Designing a minibinder for mycothiol-dependent maleylpyruvate isomerase

The target is a bacterial protein containing a mycothiol-dependent maleylpyruvate isomerase metal-binding domain.

Target sequence: MEPQFDFEPAARSLAAVVDGITDDQLADPTPCVESTVRDLLAHVVGLTEAFRQAATKESVGRSVPPPAGSDSPLPDDWRTRIAAQLETLTTVWRVAQAWDGDTEAGGVELPASVMAIVALDEITIHAWDLAVATGQELTVTAVDLAILHEFLRETDPAGTPGLFGPIVEIPADAPAFDRLLGLTGRDPAWRSAVAS

Starting binder: MARLTVEEIRERVEEILEQIDEEAEEEDEGAEGAAIRRSVRKASVALLRMLDRGAPLSELEERLFFLQRAFVALKYVARQEKEKRRRQ

Computed backbone of the complex, before any changes:
């Protein structure tokens, strides 16, 4: 199957944010309650490897969730590791065979093309979490934003159990990315308590 | 957003399972939708077993997060299949 989108813009944005994080920010809070910048970076290390394996299908039949950040230490080489893993993830998802059939990540089996959208969502939203926590700017392409809005578009209130509650209601005339953040239970106006 | 308790995680998993079972009669989701529904059910049961064994809260939260995304994926695929059939 031909790739439905390219991870390169989202991967580049996350890599740029990660590169801009300083060691003294690792203990800072993030929009993910109970998760520090360090915890989210460890999560990103696990996720980018899991989604790489989803493209190659080597994860199929393993049923192993990525470790949570607080239970997994951040590797000392996290800057270079995350950058390399994002580059590899981008490369493996450019192969048409990665988009064929079913795959597995996070203990869940999905069609490969749908798993790719899940990966795009994780990469994009956690890039925002890290950017806002560390005082950096994030740009999301219109193409990626359209994909994620369609993926997260609510069609039936009964069909969205387990989205974080309370859902953050965002005005319909707000920027599209802010509206997407609200669908994920995030407040676009979130501010780090230590950034005073 | 406050961190979920073990009980809150269990409630959300059970709600997903209930909705998966109630929606099993949906005939317009197609073969792909049906496969995702089975995967969500399997992952839900696995997460309930992790809850029963007292797995670390952070692992439970990550499993729930992927489970919720798979449930969103089911609704997305079902919606795409429904729209495809309306064009025929």
């Amino acid at each position: 199957m031909e790739p439905q989108f390219d991870f390169e813009p989202a991967a580049r944005s996350l890599a740029a944010v990660v590169d801009g994080i300083t060691d003294d920010q690792l203990a800072d809070p993030t929009p993910c309650v109970e998760s520090t910048v360090r915890d989210l970076l460890a999560h990103v290390v696990g996720l980018t490897e899991a989604f790489r394996q989803a493209a190659t299908k080597e994860s199929v039949g393993r049923s192993v969730p990525p470790p949570a950040g607080s239970d997994s230490p951040l590797p000392d080489d996290w800057r270079t590791r995350i950058a390399a893993q994002l580059e590899t993830l981008t490369t493996v998802w450019r192969v048409a065979q990665a988009w064929d059939g079913d795959t597995e990540a996070g203990g869940v089996e999905l069609p490969a093309s749908v798993m790719a959208i899940v990966a795009l969502d994780e990469i994009t939203i956690h890039a925002w979490d890290l950017a806002v926590a560390t005082g950096q700017e994030l740009t999301v392409t219109a193409v990626d934003l359209a994909i994620l809005h369609e993926f997260l578009r609510e069609t039936d209130p009964a069909g969205t159990p387990g989205l974080f509650g309370p859902i953050v209601e965002i005005p319909a005339d707000a920027p599209a990315f802010d509206r997407l953040l609200g669908l994920t239970g995030r407040d676009p106006a979130w501010r780090s308590a230590v950034a005073s | 957003m406050a961190r979920l308790t073990v009980e809150e995680i269990r409630e959300r998993v059970e709600e997903i399972l209930e909705q998966i079972d109630e929606e099993a009669e949906e005939e317009d989701e197609g073969a792909e939708g049906a496969a995702i529904r089975r995967s969500v059910r399997k992952a839900s049961v696995a997460l309930l077993r992790m809850l029963d064994r007292g797995a670390p809260l952070s692992e439970l939260e990550e499993r729930l997060f992927f489970l919720q995304r798979a449930f969103v994926a089911l609704k997305y695929v079902a919606r795409q299949e429904k729209e495809k059939r309306r064009r025929q």

All structures and binding effects described here are computed, not measured.

1. Q: Binder Arg63, in helix 3, rests against target Pro65. Is R63T predicted to bind more tightly or more loosely than the starting design? A: Neither; it binds about as well. The shorter threonine only grazes Pro65, so that contact probably contributes little. Arg63 stays.

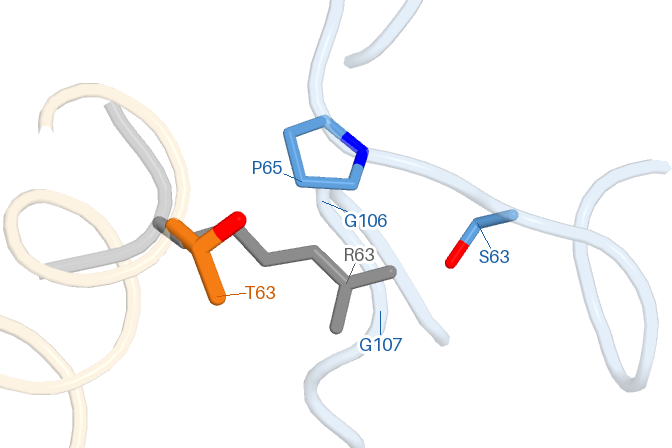
R63T near target Ser63, Pro65, Gly106 and Gly107, with the old side chain gray, the new one orange and target residues blue. In every panel, a dashed line is a polar contact in that particular model; the text counts only contacts that most of the models share.

2. Q: Binder Val72, in helix 3, touches target Phe151 and Leu152. Which label fits the prediction for V72L: beneficial, detrimental or neutral? A: Beneficial. Leucine keeps Phe151 and trades Leu152 for target Glu154, Thr155 and Phe164. Its longer nonpolar side chain probably fills the space between the phenylalanines better. This candidate becomes the best design so far.

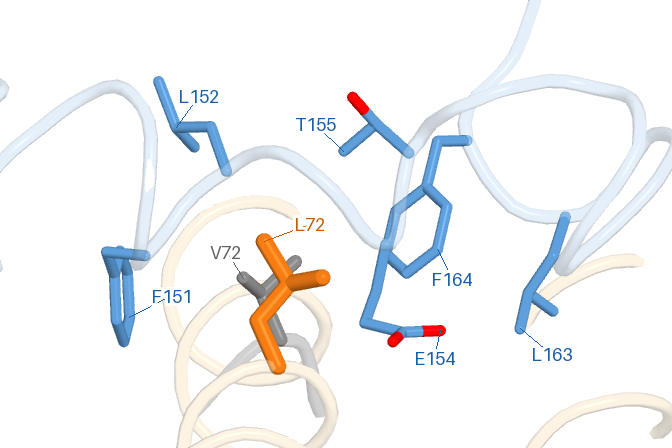
V72L with target Phe151, Leu152, Glu154, Thr155 and Phe164.

3. Q: Binder Ser58, in helix 3, hydrogen-bonds to target Asp71. Does predicted binding drop with S58E? A: No, it holds steady. Glutamate bonds instead to target Ser72 and the backbone of Gly69, apparently an even exchange of polar partners. Ser58 stays.

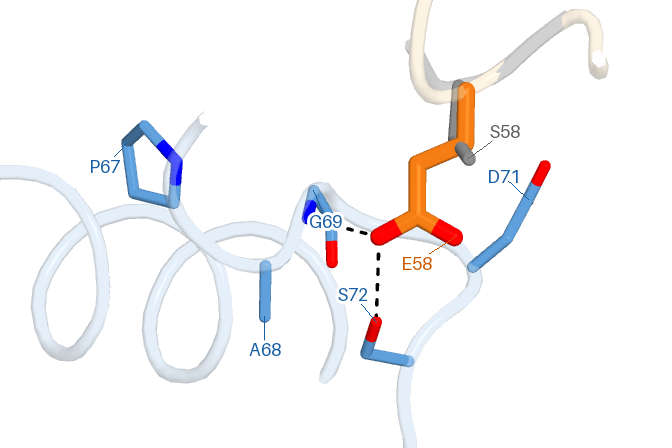
S58E with target Gly69, Asp71 and Ser72, the old binder laid onto the new pose.

4. Q: Binder Phe66, in helix 3, nestles among target Phe51, Pro66, Ala105, Gly106 and Val108. Claim: F66M is predicted to beat the best design so far. Agree or disagree? A: Disagree; it is about equal. Methionine keeps Gly106 and Val108 and loses the others, but reaches target Met115. A long, flexible nonpolar chain seems able to stand in for the ring. Phe66 stays.

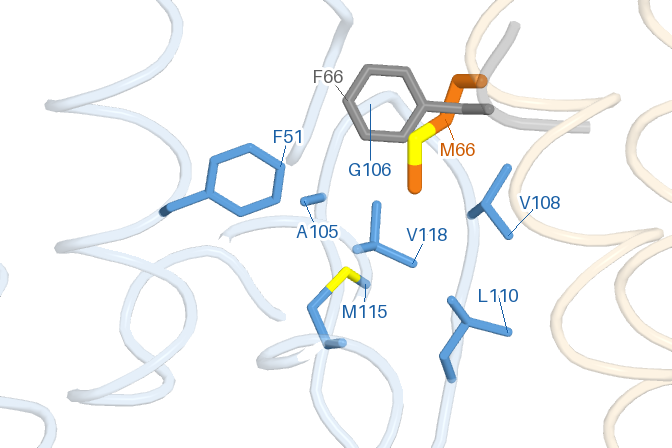
F66M with target Phe51, Ala105, Gly106, Val108 and Met115.

5. Q: Binder Phe71, in helix 3, lies against target Leu163 and Phe164. Is F71L expected to keep, gain or lose binding? A: Likely to keep it. Leucine makes no lasting contact with the target, which suggests that the ring's contacts are dispensable. Phe71 stays.

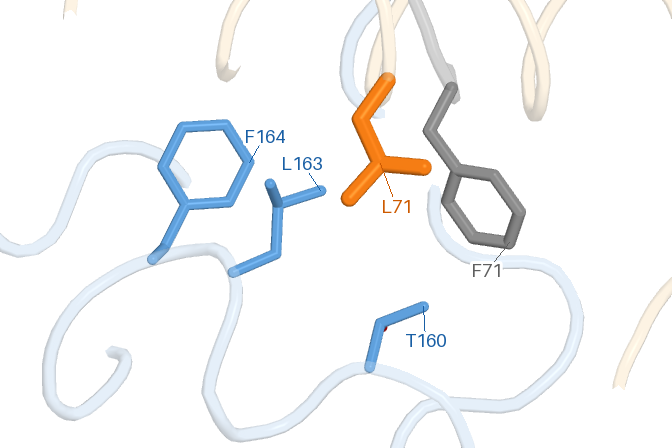
F71L with target Thr160, Leu163 and Phe164.

6. Q: F66I replaces the binder ring that sits among target Phe51, Pro66, Ala105, Gly106 and Val108. Is it predicted to harm or help the complex? A: It harms it. Isoleucine touches target Pro65, Gly106 and Val108, reaching neither Phe51, as phenylalanine does, nor Met115, as methionine does. Being nonpolar is apparently not enough: a short, branched side chain probably leaves the hollow underfilled. Phe66 stays.

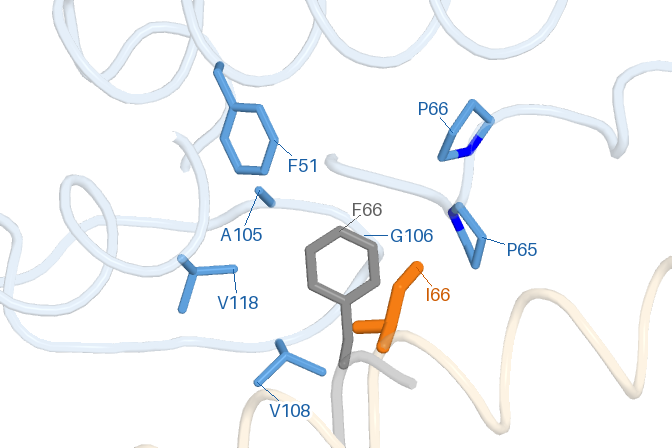
F66I with target Phe51, Pro65, Pro66, Gly106 and Val108.

7. Q: Binder Ala43, in helix 2, just brushes target Gly107 and Val108. Is A43H predicted to bind more tightly or more loosely than the best design so far? A: More loosely. Histidine contacts both residues and hydrogen-bonds to the Gly107 backbone, but binder Arg63 loses touch with Gly107. The bulky, polar ring may crowd a spot better suited to a methyl group. Ala43 stays.

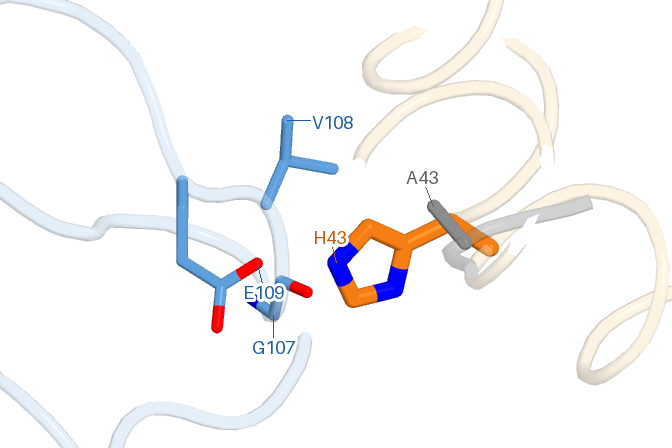
A43H with target Gly107, Val108 and Glu109.

8. Q: Binder Val77, in helix 3, makes only glancing contact with target Val114. Is the predicted effect of V77Y beneficial, detrimental or neutral? A: Detrimental. Tyrosine finds no stable partner on the target, and binder helix 1 loses its contacts with target Leu163 while gaining Pro161. These changes do not clearly explain the decline. Val77 stays.

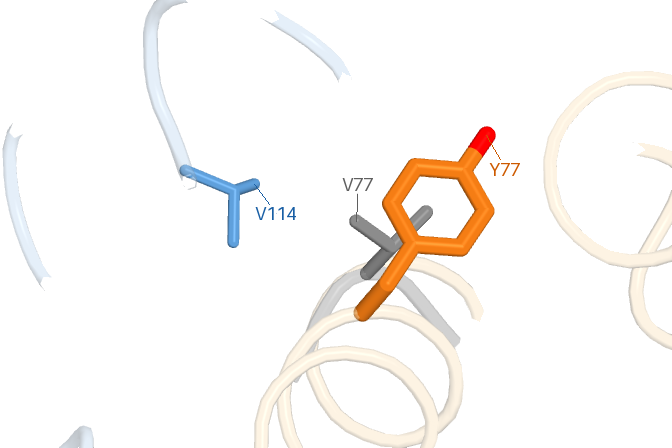
V77Y with target Val114.

9. Q: Binder Ala73, in helix 3, sits against target Leu110. Does predicted binding drop with A73F? A: Yes, it drops sharply. Phenylalanine touches target Val114 and Phe151 in place of Leu110, and contacts shift as far away as the binder's N-terminus. The neighbors are nonpolar, so size is the likely problem: the ring may keep the helix from seating closely. Ala73 stays.

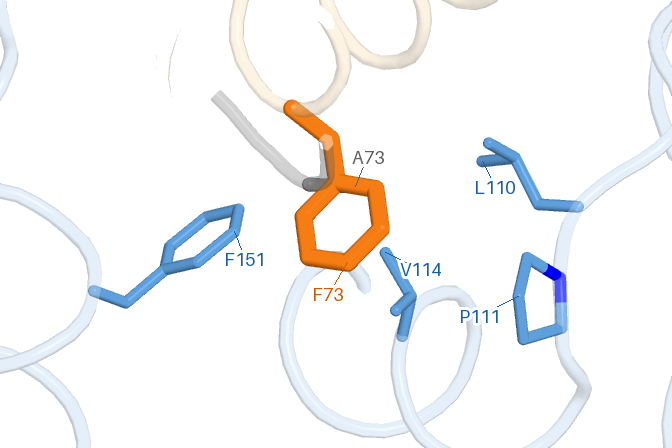
A73F with target Leu110, Val114 and Phe151.

10. Q: Binder Glu15, in helix 1, leans on target Leu163. Claim: E15M is predicted to be a better binder than the best design so far. Agree or disagree? A: Disagree; the two are about level. Methionine moves to target Pro161 and Gly162, so this loop seems to accept a charged or a nonpolar neighbor here. Glu15 stays.

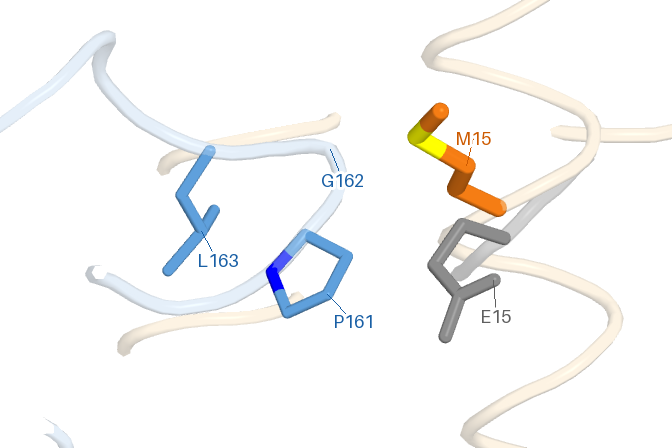
E15M with target Pro161, Gly162 and Leu163.

11. Q: V77A replaces the binder valine that skims target Val114. Is it expected to keep, gain or lose binding? A: Likely to keep it. Like tyrosine, alanine has no consistent target contact. Losing Val114 therefore seems cheap, and tyrosine's penalty may come from its bulk. Val77 stays.

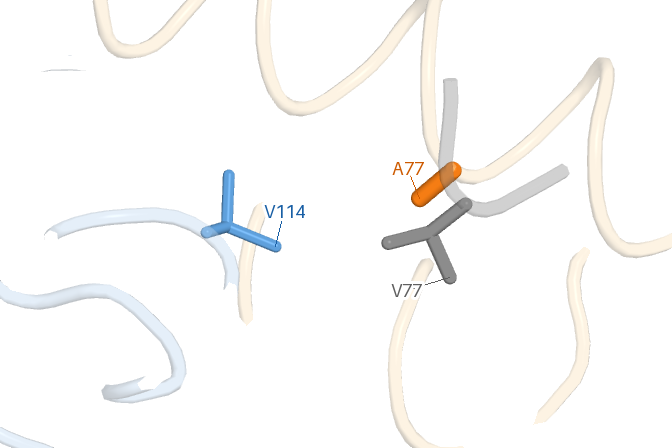
V77A with target Val114.

12. Q: Binder Glu32, in helix 2, rests on target Pro111. Is E32Q predicted to harm or help the complex? A: Neither; it is roughly neutral. The similarly shaped glutamine keeps the Pro111 contact, which probably has no need of a charge. Glu32 stays.

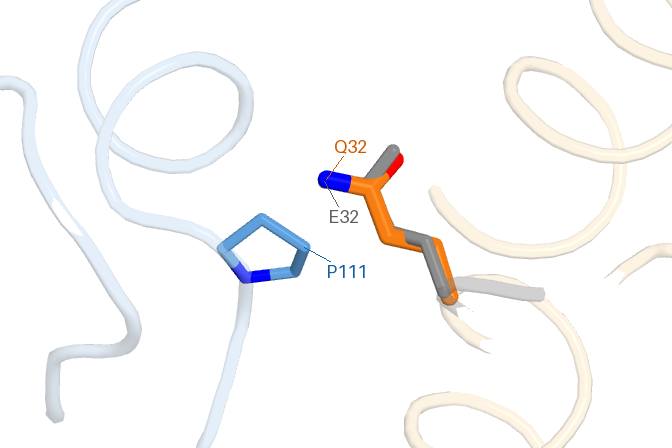
E32Q with target Pro111.

13. Q: Binder Gln68, in helix 3, touches target Phe164 and hydrogen-bonds to the backbone of Leu163. Is Q68H predicted to bind more tightly or more loosely than the best design so far? A: Neither; it binds about as well. Histidine loses the bond and only grazes Phe164. The bond may be worth little, or new contacts from binder Glu62 and Phe66 to target Pro65 may compensate. Gln68 stays.

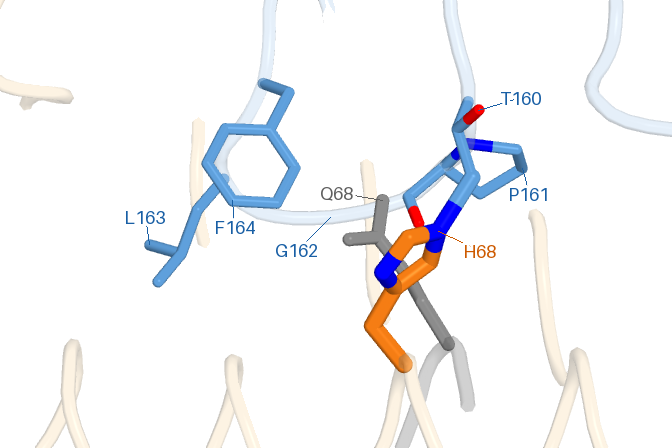
Q68H with target Gly162, Leu163 and Phe164.

14. Q: Binder Arg69, in helix 3, touches target Val118 and Phe151 and forms a salt bridge with Asp121. Which label fits the prediction for R69Y: beneficial, detrimental or neutral? A: Beneficial. Tyrosine gives up the salt bridge but hydrogen-bonds to target Asp121 and Glu122, keeps Val118 and Phe151, and adds Leu163 and Phe164. This mixed pocket probably suits a ring for its nonpolar walls and a hydroxyl for its acids. The candidate, which also carries V72L, becomes the best design so far.

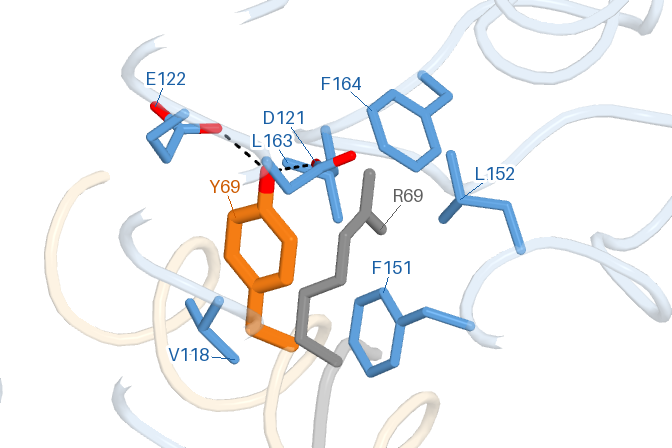
R69Y with target Val118, Asp121, Glu122, Phe151, Leu163 and Phe164.

15. Q: Binder Arg12, in helix 1, lies against target Pro161. Does predicted binding drop with R12Q? A: No, it holds steady. Glutamine makes the same contact, suggesting that the positive charge is unnecessary. Arg12 stays.

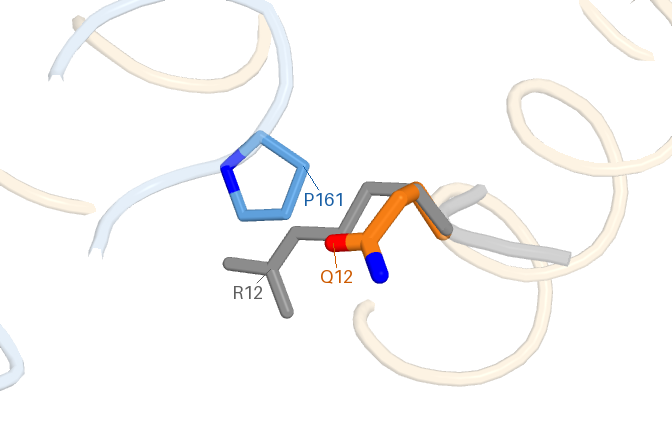
R12Q with target Pro161.

The best design overall is V72L+R69Y. It is predicted to bind far better than the starting design, and its interface is modelled with confidence.

Final binder: MARLTVEEIRERVEEILEQIDEEAEEEDEGAEGAAIRRSVRKASVALLRMLDRGAPLSELEERLFFLQYAFLALKYVARQEKEKRRRQ

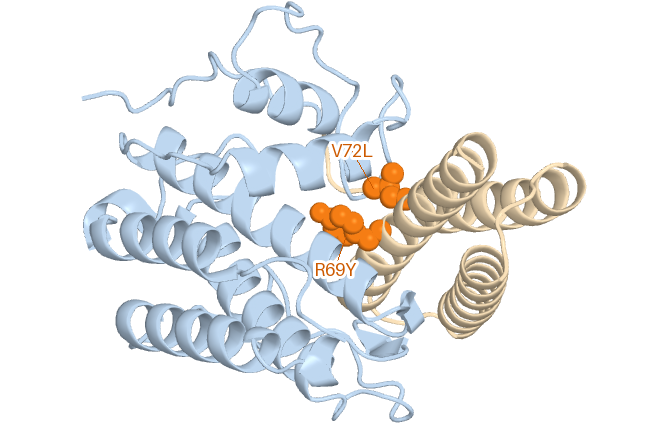
The final complex, with the target pale blue, the binder pale orange and the side chains that differ from the start as orange spheres.

What does this target want from a binder? The predictions favor a closely fitted face on binder helix 3. Position 69 does best with tyrosine, which combines nonpolar contact with hydrogen bonds to target Asp121 and Glu122. Position 72 prefers leucine to valine beside target Phe164. Position 66 needs a long nonpolar side chain, phenylalanine or methionine, and position 73 favors a small one against target Leu110.

Other binder residues support the modelled interface but are untested. Ile36, Phe65 and Tyr76 add nonpolar contact, while Lys42, Arg79 and Glu83 form salt bridges with target Glu109, Glu150 and Arg153, respectively. Binder positions 12, 15, 32, 58, 63, 68 and 71 tolerate the substitutions tried without predicted gain. The predictions argue against isoleucine at binder position 66 and against bulky rings at 43, 77 and, above all, 73, even where a ring adds contacts.